Nanobody design against a YbaK/aminoacyl-tRNA synthetase-associated domain-containing protein

Target, from a Candidatus Woesearchaeota archaeon: MTVHDDIIAVLDREGVDYTLLEHDHVHTSNDAAKVRGTKLEEAAKALVLEAKNDGERFVFMCVVNGHRRVDLKKVKLLIGTKNASLAHPDTVFERTGCKVGTVPPFPALLGLKGYADEAILEQEHVVFSAASHYKSVRMRSEDWLRVSGCTLAAIGKN

Starting nanobody, numbered sequentially along the chain: QVQLVESGGGLVQAGGSLRLSCAASGSGFRVDNMGWYRQAPGKQRDFLAVILRGGSTNYADSVKGRFTISRDNAKNTAYLQMNSLKVEDTAVYYCAAVVSMPVLLIYWGQGTQVTVSS

All structures and binding effects here are computed predictions rather than laboratory measurements.

Trial 1. From what the model says, Y59R+S100N likely enhances binding, and this design becomes the parent. Position 59 in CDR2 only grazes target K82 with either side chain, and position 100 in CDR3 has no stable contact before or after. The differences lie elsewhere: binder Y37, F47 and V50 gain packing on target K73, K76 and L77 respectively, while binder N58 loses a hydrogen bond to target N53. Closer seating against this helix may explain the gain, but neither mutation can be credited alone.

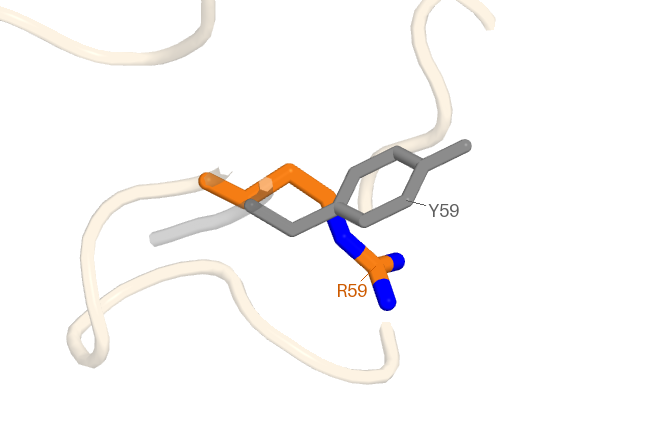
Y59R, with no target residue near enough to draw; close-ups show old side chains in gray, new ones in orange and target residues in blue. Only one of the repeated predictions is pictured each time, with dashes for its possible hydrogen bonds; a bond that most other predictions lack is treated as absent in the text.

Trial 2. Here L104V+I106L, both in CDR3, is predicted to lower binding sharply. In the parent, L104 packs against target L78, Y115, T151 and A153, and its backbone hydrogen-bonds to those of target L152 and A154. Binder I106 rests on target K74, L77, L78 and A154. The variant has no reliable pose, although both replacements are hydrophobic, which suggests that shape matters in this patch.

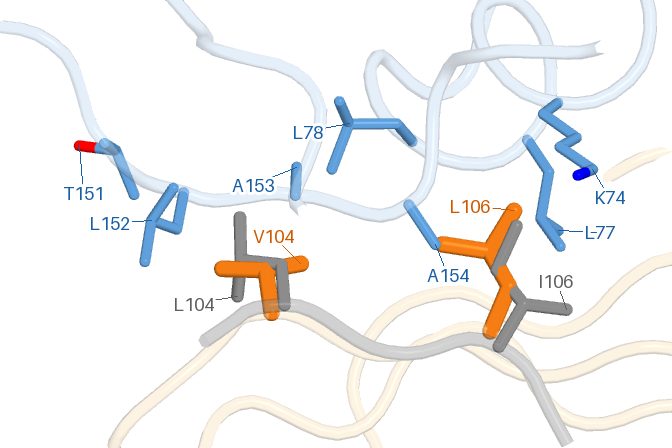
L104V+I106L beside target K74, L77, L78 and T151 to A154.

Trial 3. Incorporating N58K+V103D is expected to reduce affinity greatly. N58 in CDR2 hydrogen-bonds to the backbone of target G80 and packs on target T81 and K82, while V103 in CDR3 lies against target L152. The model cannot place the variant with confidence. Plausibly, lysine forfeits the hydrogen bond and brings like charge toward target K82, while aspartate suits a leucine neighbour poorly.

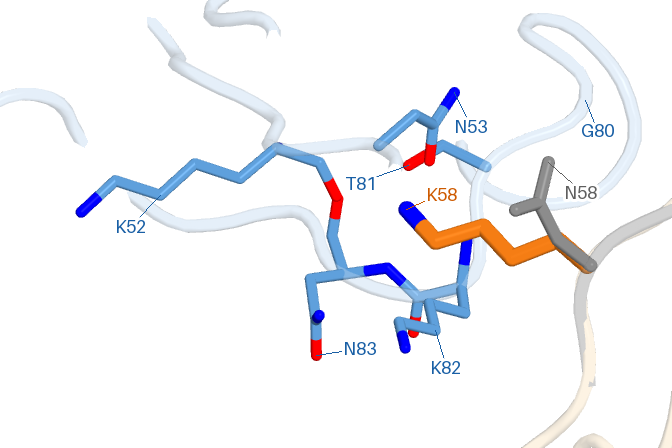
N58K laid onto the parent's pose, with target K52, N53 and G80 to N83.

Trial 4. The model indicates that V103L+L105Q likely diminishes binding by a wide margin. These CDR3 positions flank the backbone hydrogen bonds of binder L104, with V103 on target L152 and L105 just brushing target E118 and A154. No dependable pose emerges, so the new contacts are unknown. A longer side chain at 103 or a polar one at 105 might unsettle the backbone pairing.

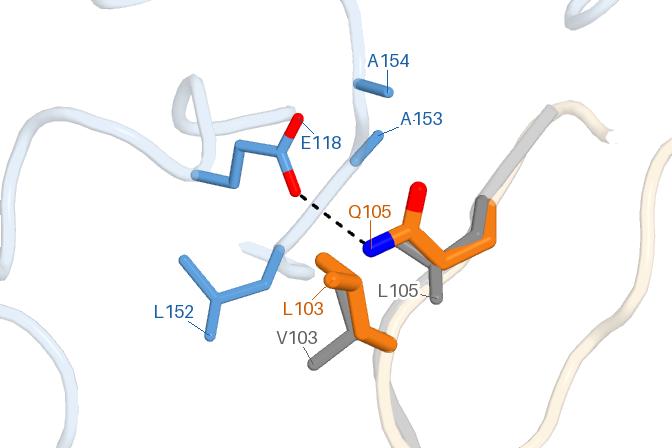
V103L+L105Q near target E118, L152, A153 and A154.

Trial 5. Here L52Q+L104V lowers predicted binding steeply. In CDR2, L52 packs on target G80, whereas glutamine only skims target I79 and G80. Binder V104 keeps the backbone hydrogen bonds and the packing on target L78 and A153, but no longer reaches target Y115 or T151. Both sites lose contact, so either could account for the drop.

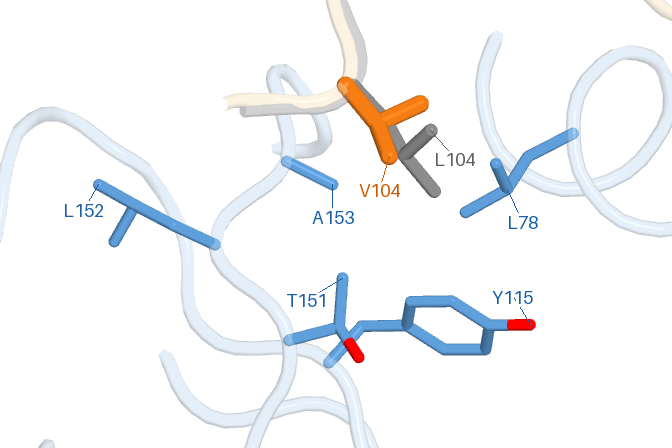
L104V with target L78, Y115, T151, L152 and A153.

Trial 6. Incorporating G35W+L104I should, by the prediction, reduce affinity severely. G35 in CDR1 sits at the fringe of target L77, and binder L104 lies between the target's helix and strand. The variant's placement is uncertain. Tryptophan may be too large for a space that held no side chain, and isoleucine, branching next to the backbone as valine does, may fit less well than leucine.

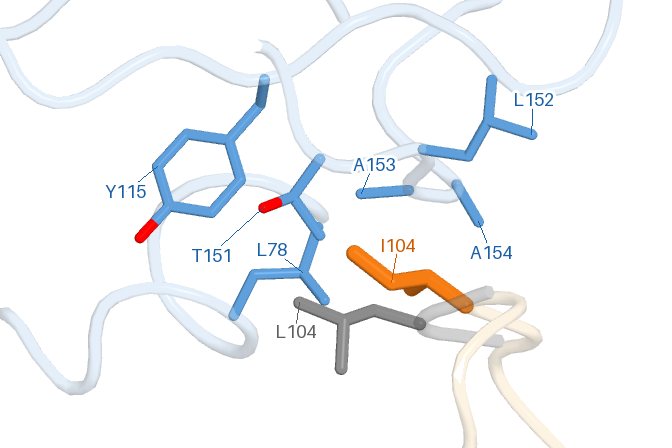
L104I laid onto the parent's pose, with target L78, Y115 and T151 to A154.

Trial 7. According to the model, M34F+N58Y likely diminishes binding substantially. Position 34 in CDR1 makes only marginal contact with target L77 in both designs. Binder Y58 packs on target N53, G80 and K82, but gives up the asparagine's hydrogen bond to G80 and its contact with target T81. The helix packing that binder Y37, F47 and V50 gained in trial 1 also disappears. A short hydrogen-bonding side chain seems to suit this target loop better than a ring, though M34F may contribute by disturbing the nanobody's core.

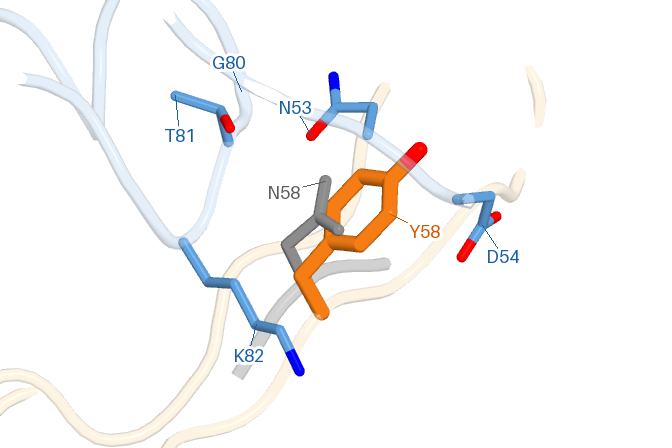
N58Y among target N53, D54, G80, T81 and K82.

Trial 8. Here P102D+L105P, both in CDR3, is computed to lower binding heavily. P102 has no persistent contact and L105 meets target E118 and A154 only lightly, yet the variant yields no trustworthy pose. Those sparse contacts do not explain the result. Proline restricts the backbone and lacks an amide hydrogen, so at 105 it could distort the segment that pairs with the target strand.

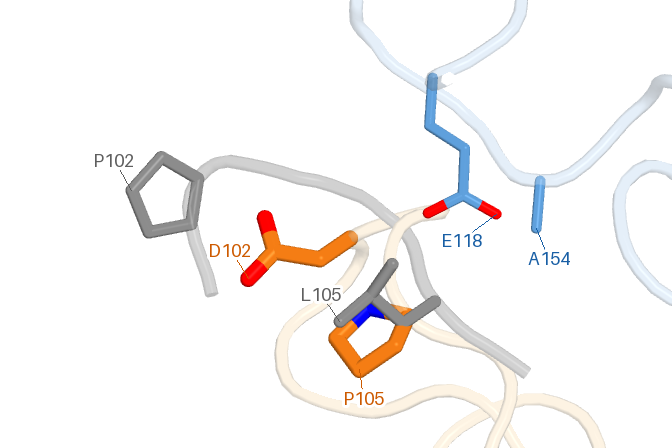
P102D+L105P, with target E118 and A154.

Trial 9. Incorporating L52K is predicted to boost affinity, and the mutation joins the parent. Lysine packs on target G80 as leucine did, and the only other change is that binder I106 loses contact with target A154. The contacts therefore do not account for the gain. One possibility is that the lysine's carbon chain covers the glycine while its charged tip suits the surrounding solvent.

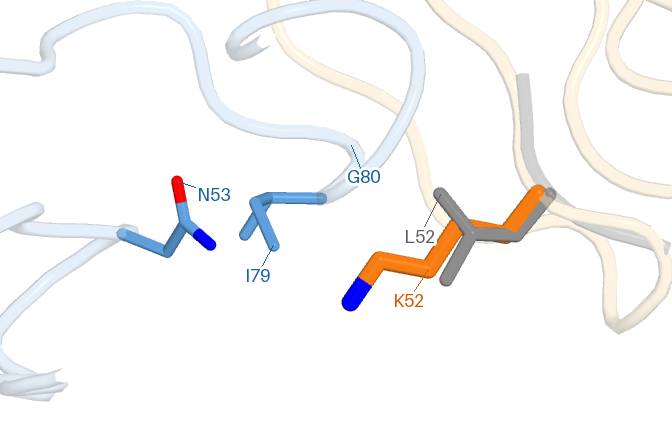
L52K beside target N53, I79 and G80.

Trial 10. From what the model says, L104Y likely diminishes binding. Tyrosine preserves the backbone hydrogen bonds to target L152 and A154 and the packing on target L78, T151 and A153, but loses target Y115. Binder Y37, F47 and I106 also come away from target L77, K76 and L78 respectively. In this parent's CDR3, the larger ring may be accommodated at the expense of helix contact.

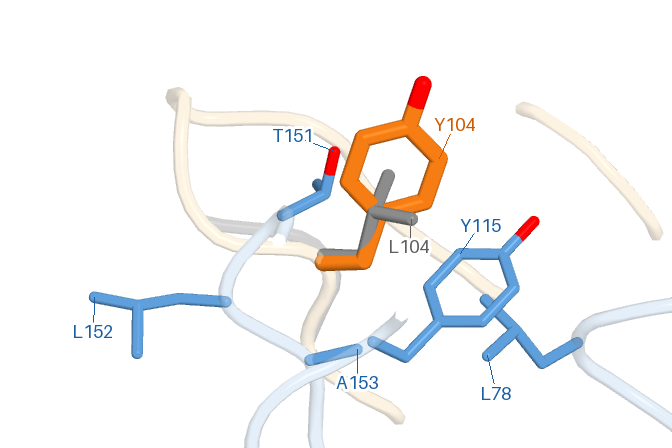
L104Y with target L78, Y115, T151, L152 and A153.

Trial 11. Here K52R+L104F brings a large fall in predicted binding. The parent has K52 on target G80 and L104 against the target's helix and strand, and the variant cannot be positioned reliably. Arginine keeps the charge but has a broader tip, while phenylalanine may pose the same packing problem as tyrosine in trial 10. Their effects cannot be separated.

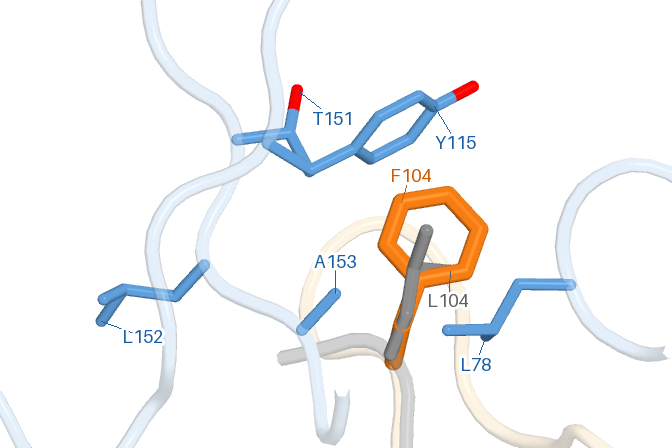
L104F laid onto the parent's pose, with target L78, Y115, T151, L152 and A153.

Trial 12. Incorporating V103L+L104Y is expected to reduce affinity markedly. Binder L103 still packs on target L152, and Y104 makes the same contacts as in trial 10, with binder Y37 and I106 again losing target L77 and L78. Since L104Y alone costs less, V103L appears to add to the penalty, in line with trial 4. The contacts do not show why.

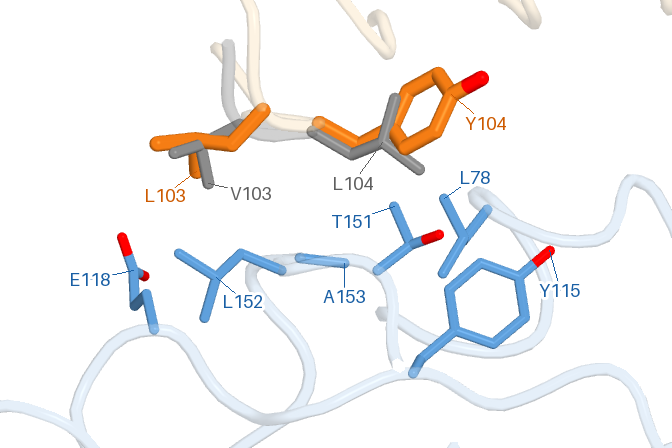
V103L+L104Y with target L78, Y115, E118, T151, L152 and A153.

Trial 13. In the model, N33L+L104W likely diminishes binding drastically. N33 in CDR1 hydrogen-bonds to the backbone of target L77 and L78, at the end of their helix, which a leucine side chain cannot do. Tryptophan meanwhile puts the largest ring into the space held by binder L104. No credible pose results, and either change could be responsible.

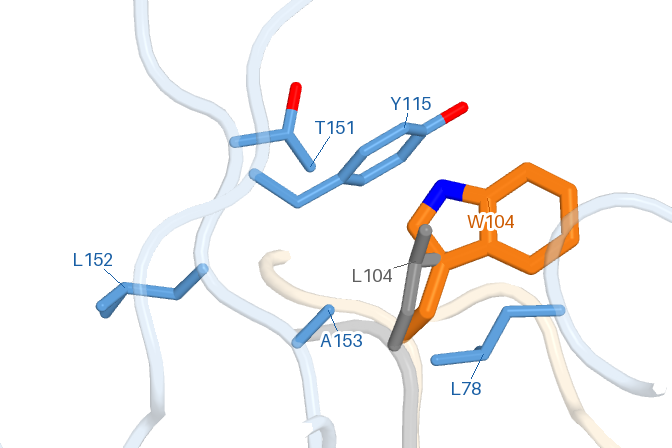
L104W laid onto the parent's pose, with target L78, Y115, T151, L152 and A153.

Trial 14. Here P102G+L104Y raises predicted binding, and the design becomes the parent. Neither proline nor glycine at 102 has a lasting target contact. Binder Y104 repeats its contacts from trial 10, and I106 again loses target L78. This time, however, binder Y37 keeps its packing on target L77, and A96 in CDR3 and W108 in the framework join it there. P102G is the only difference from trial 10, so glycine's flexibility may let the loop seat the ring without sacrificing the helix. P102G is untested alone, leaving open whether tyrosine adds anything over leucine.

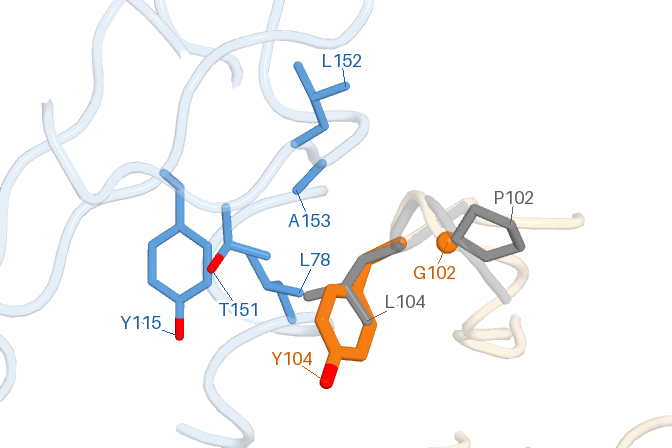
P102G+L104Y with target L78, Y115, T151, L152 and A153.

Trial 15. Incorporating V50I is predicted to reduce affinity, so the parent stands. V50 in CDR2 packs on target L77, G80 and T81, and isoleucine retains only the first two. In the framework, Y37 loses both its packing on target K73 and its hydrogen bond to that residue's backbone, and F47 loses target K76. The extra carbon may be enough to prop this face away from the helix.

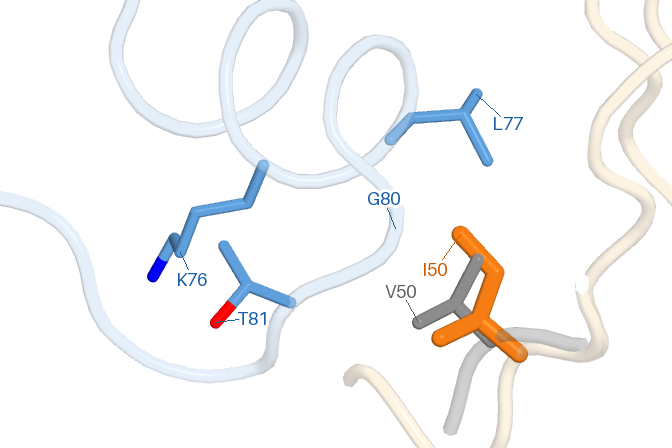
V50I beside target K76, L77, G80 and T81.

The best design is that of trial 14, carrying L52K+Y59R+S100N+P102G+L104Y. It has a confidently modelled interface and is predicted to bind far better than the start.

Final nanobody: QVQLVESGGGLVQAGGSLRLSCAASGSGFRVDNMGWYRQAPGKQRDFLAVIKRGGSTNRADSVKGRFTISRDNAKNTAYLQMNSLKVEDTAVYYCAAVVNMGVYLIYWGQGTQVTVSS

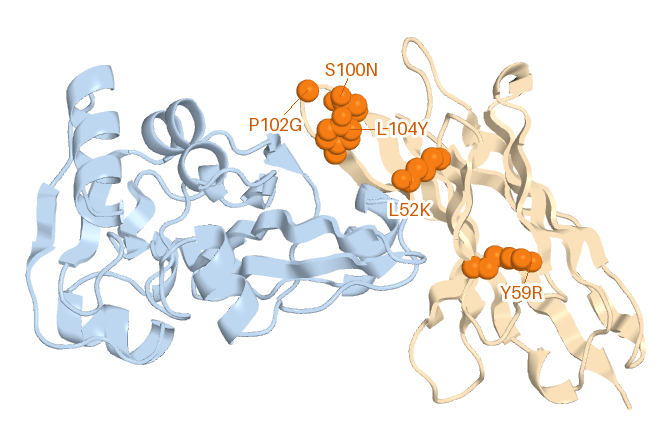
The final complex, with the target in pale blue, the binder in pale orange and side chains that differ from the start as orange spheres.

The predictions favor a binder that covers three parts of this target. On the target helix from K73 to L78, they favor hydrophobic and aromatic packing centred on L77, supplied by binder Y37, V50, A96, V98, I106 and W108. Binder N33 and Y37 add side-chain hydrogen bonds to the helix backbone. At the target loop from G80 to K82, they favor a compact valine at binder position 50, lysine at 52, a hydrogen-bonding asparagine at 58, and F47 and D61 for packing and a salt bridge with target K82. Along target T151 to A154, they favor backbone pairing through binder position 104, with valine at 103 and either leucine at 104 or, in the best design, tyrosine accompanied by G102.

The predictions argue against enlarging binder V50 or V103, and against Y104 while P102 remains. Replacing binder N33, N58 or L105, adding bulk at 34 or 35, and putting V, I, F or W at 104 also look unfavorable, though that evidence comes only from paired mutations. Above all, the modelled results favor a CDR3 that pairs with the target strand while leaving the rest of the nanobody seated against the helix.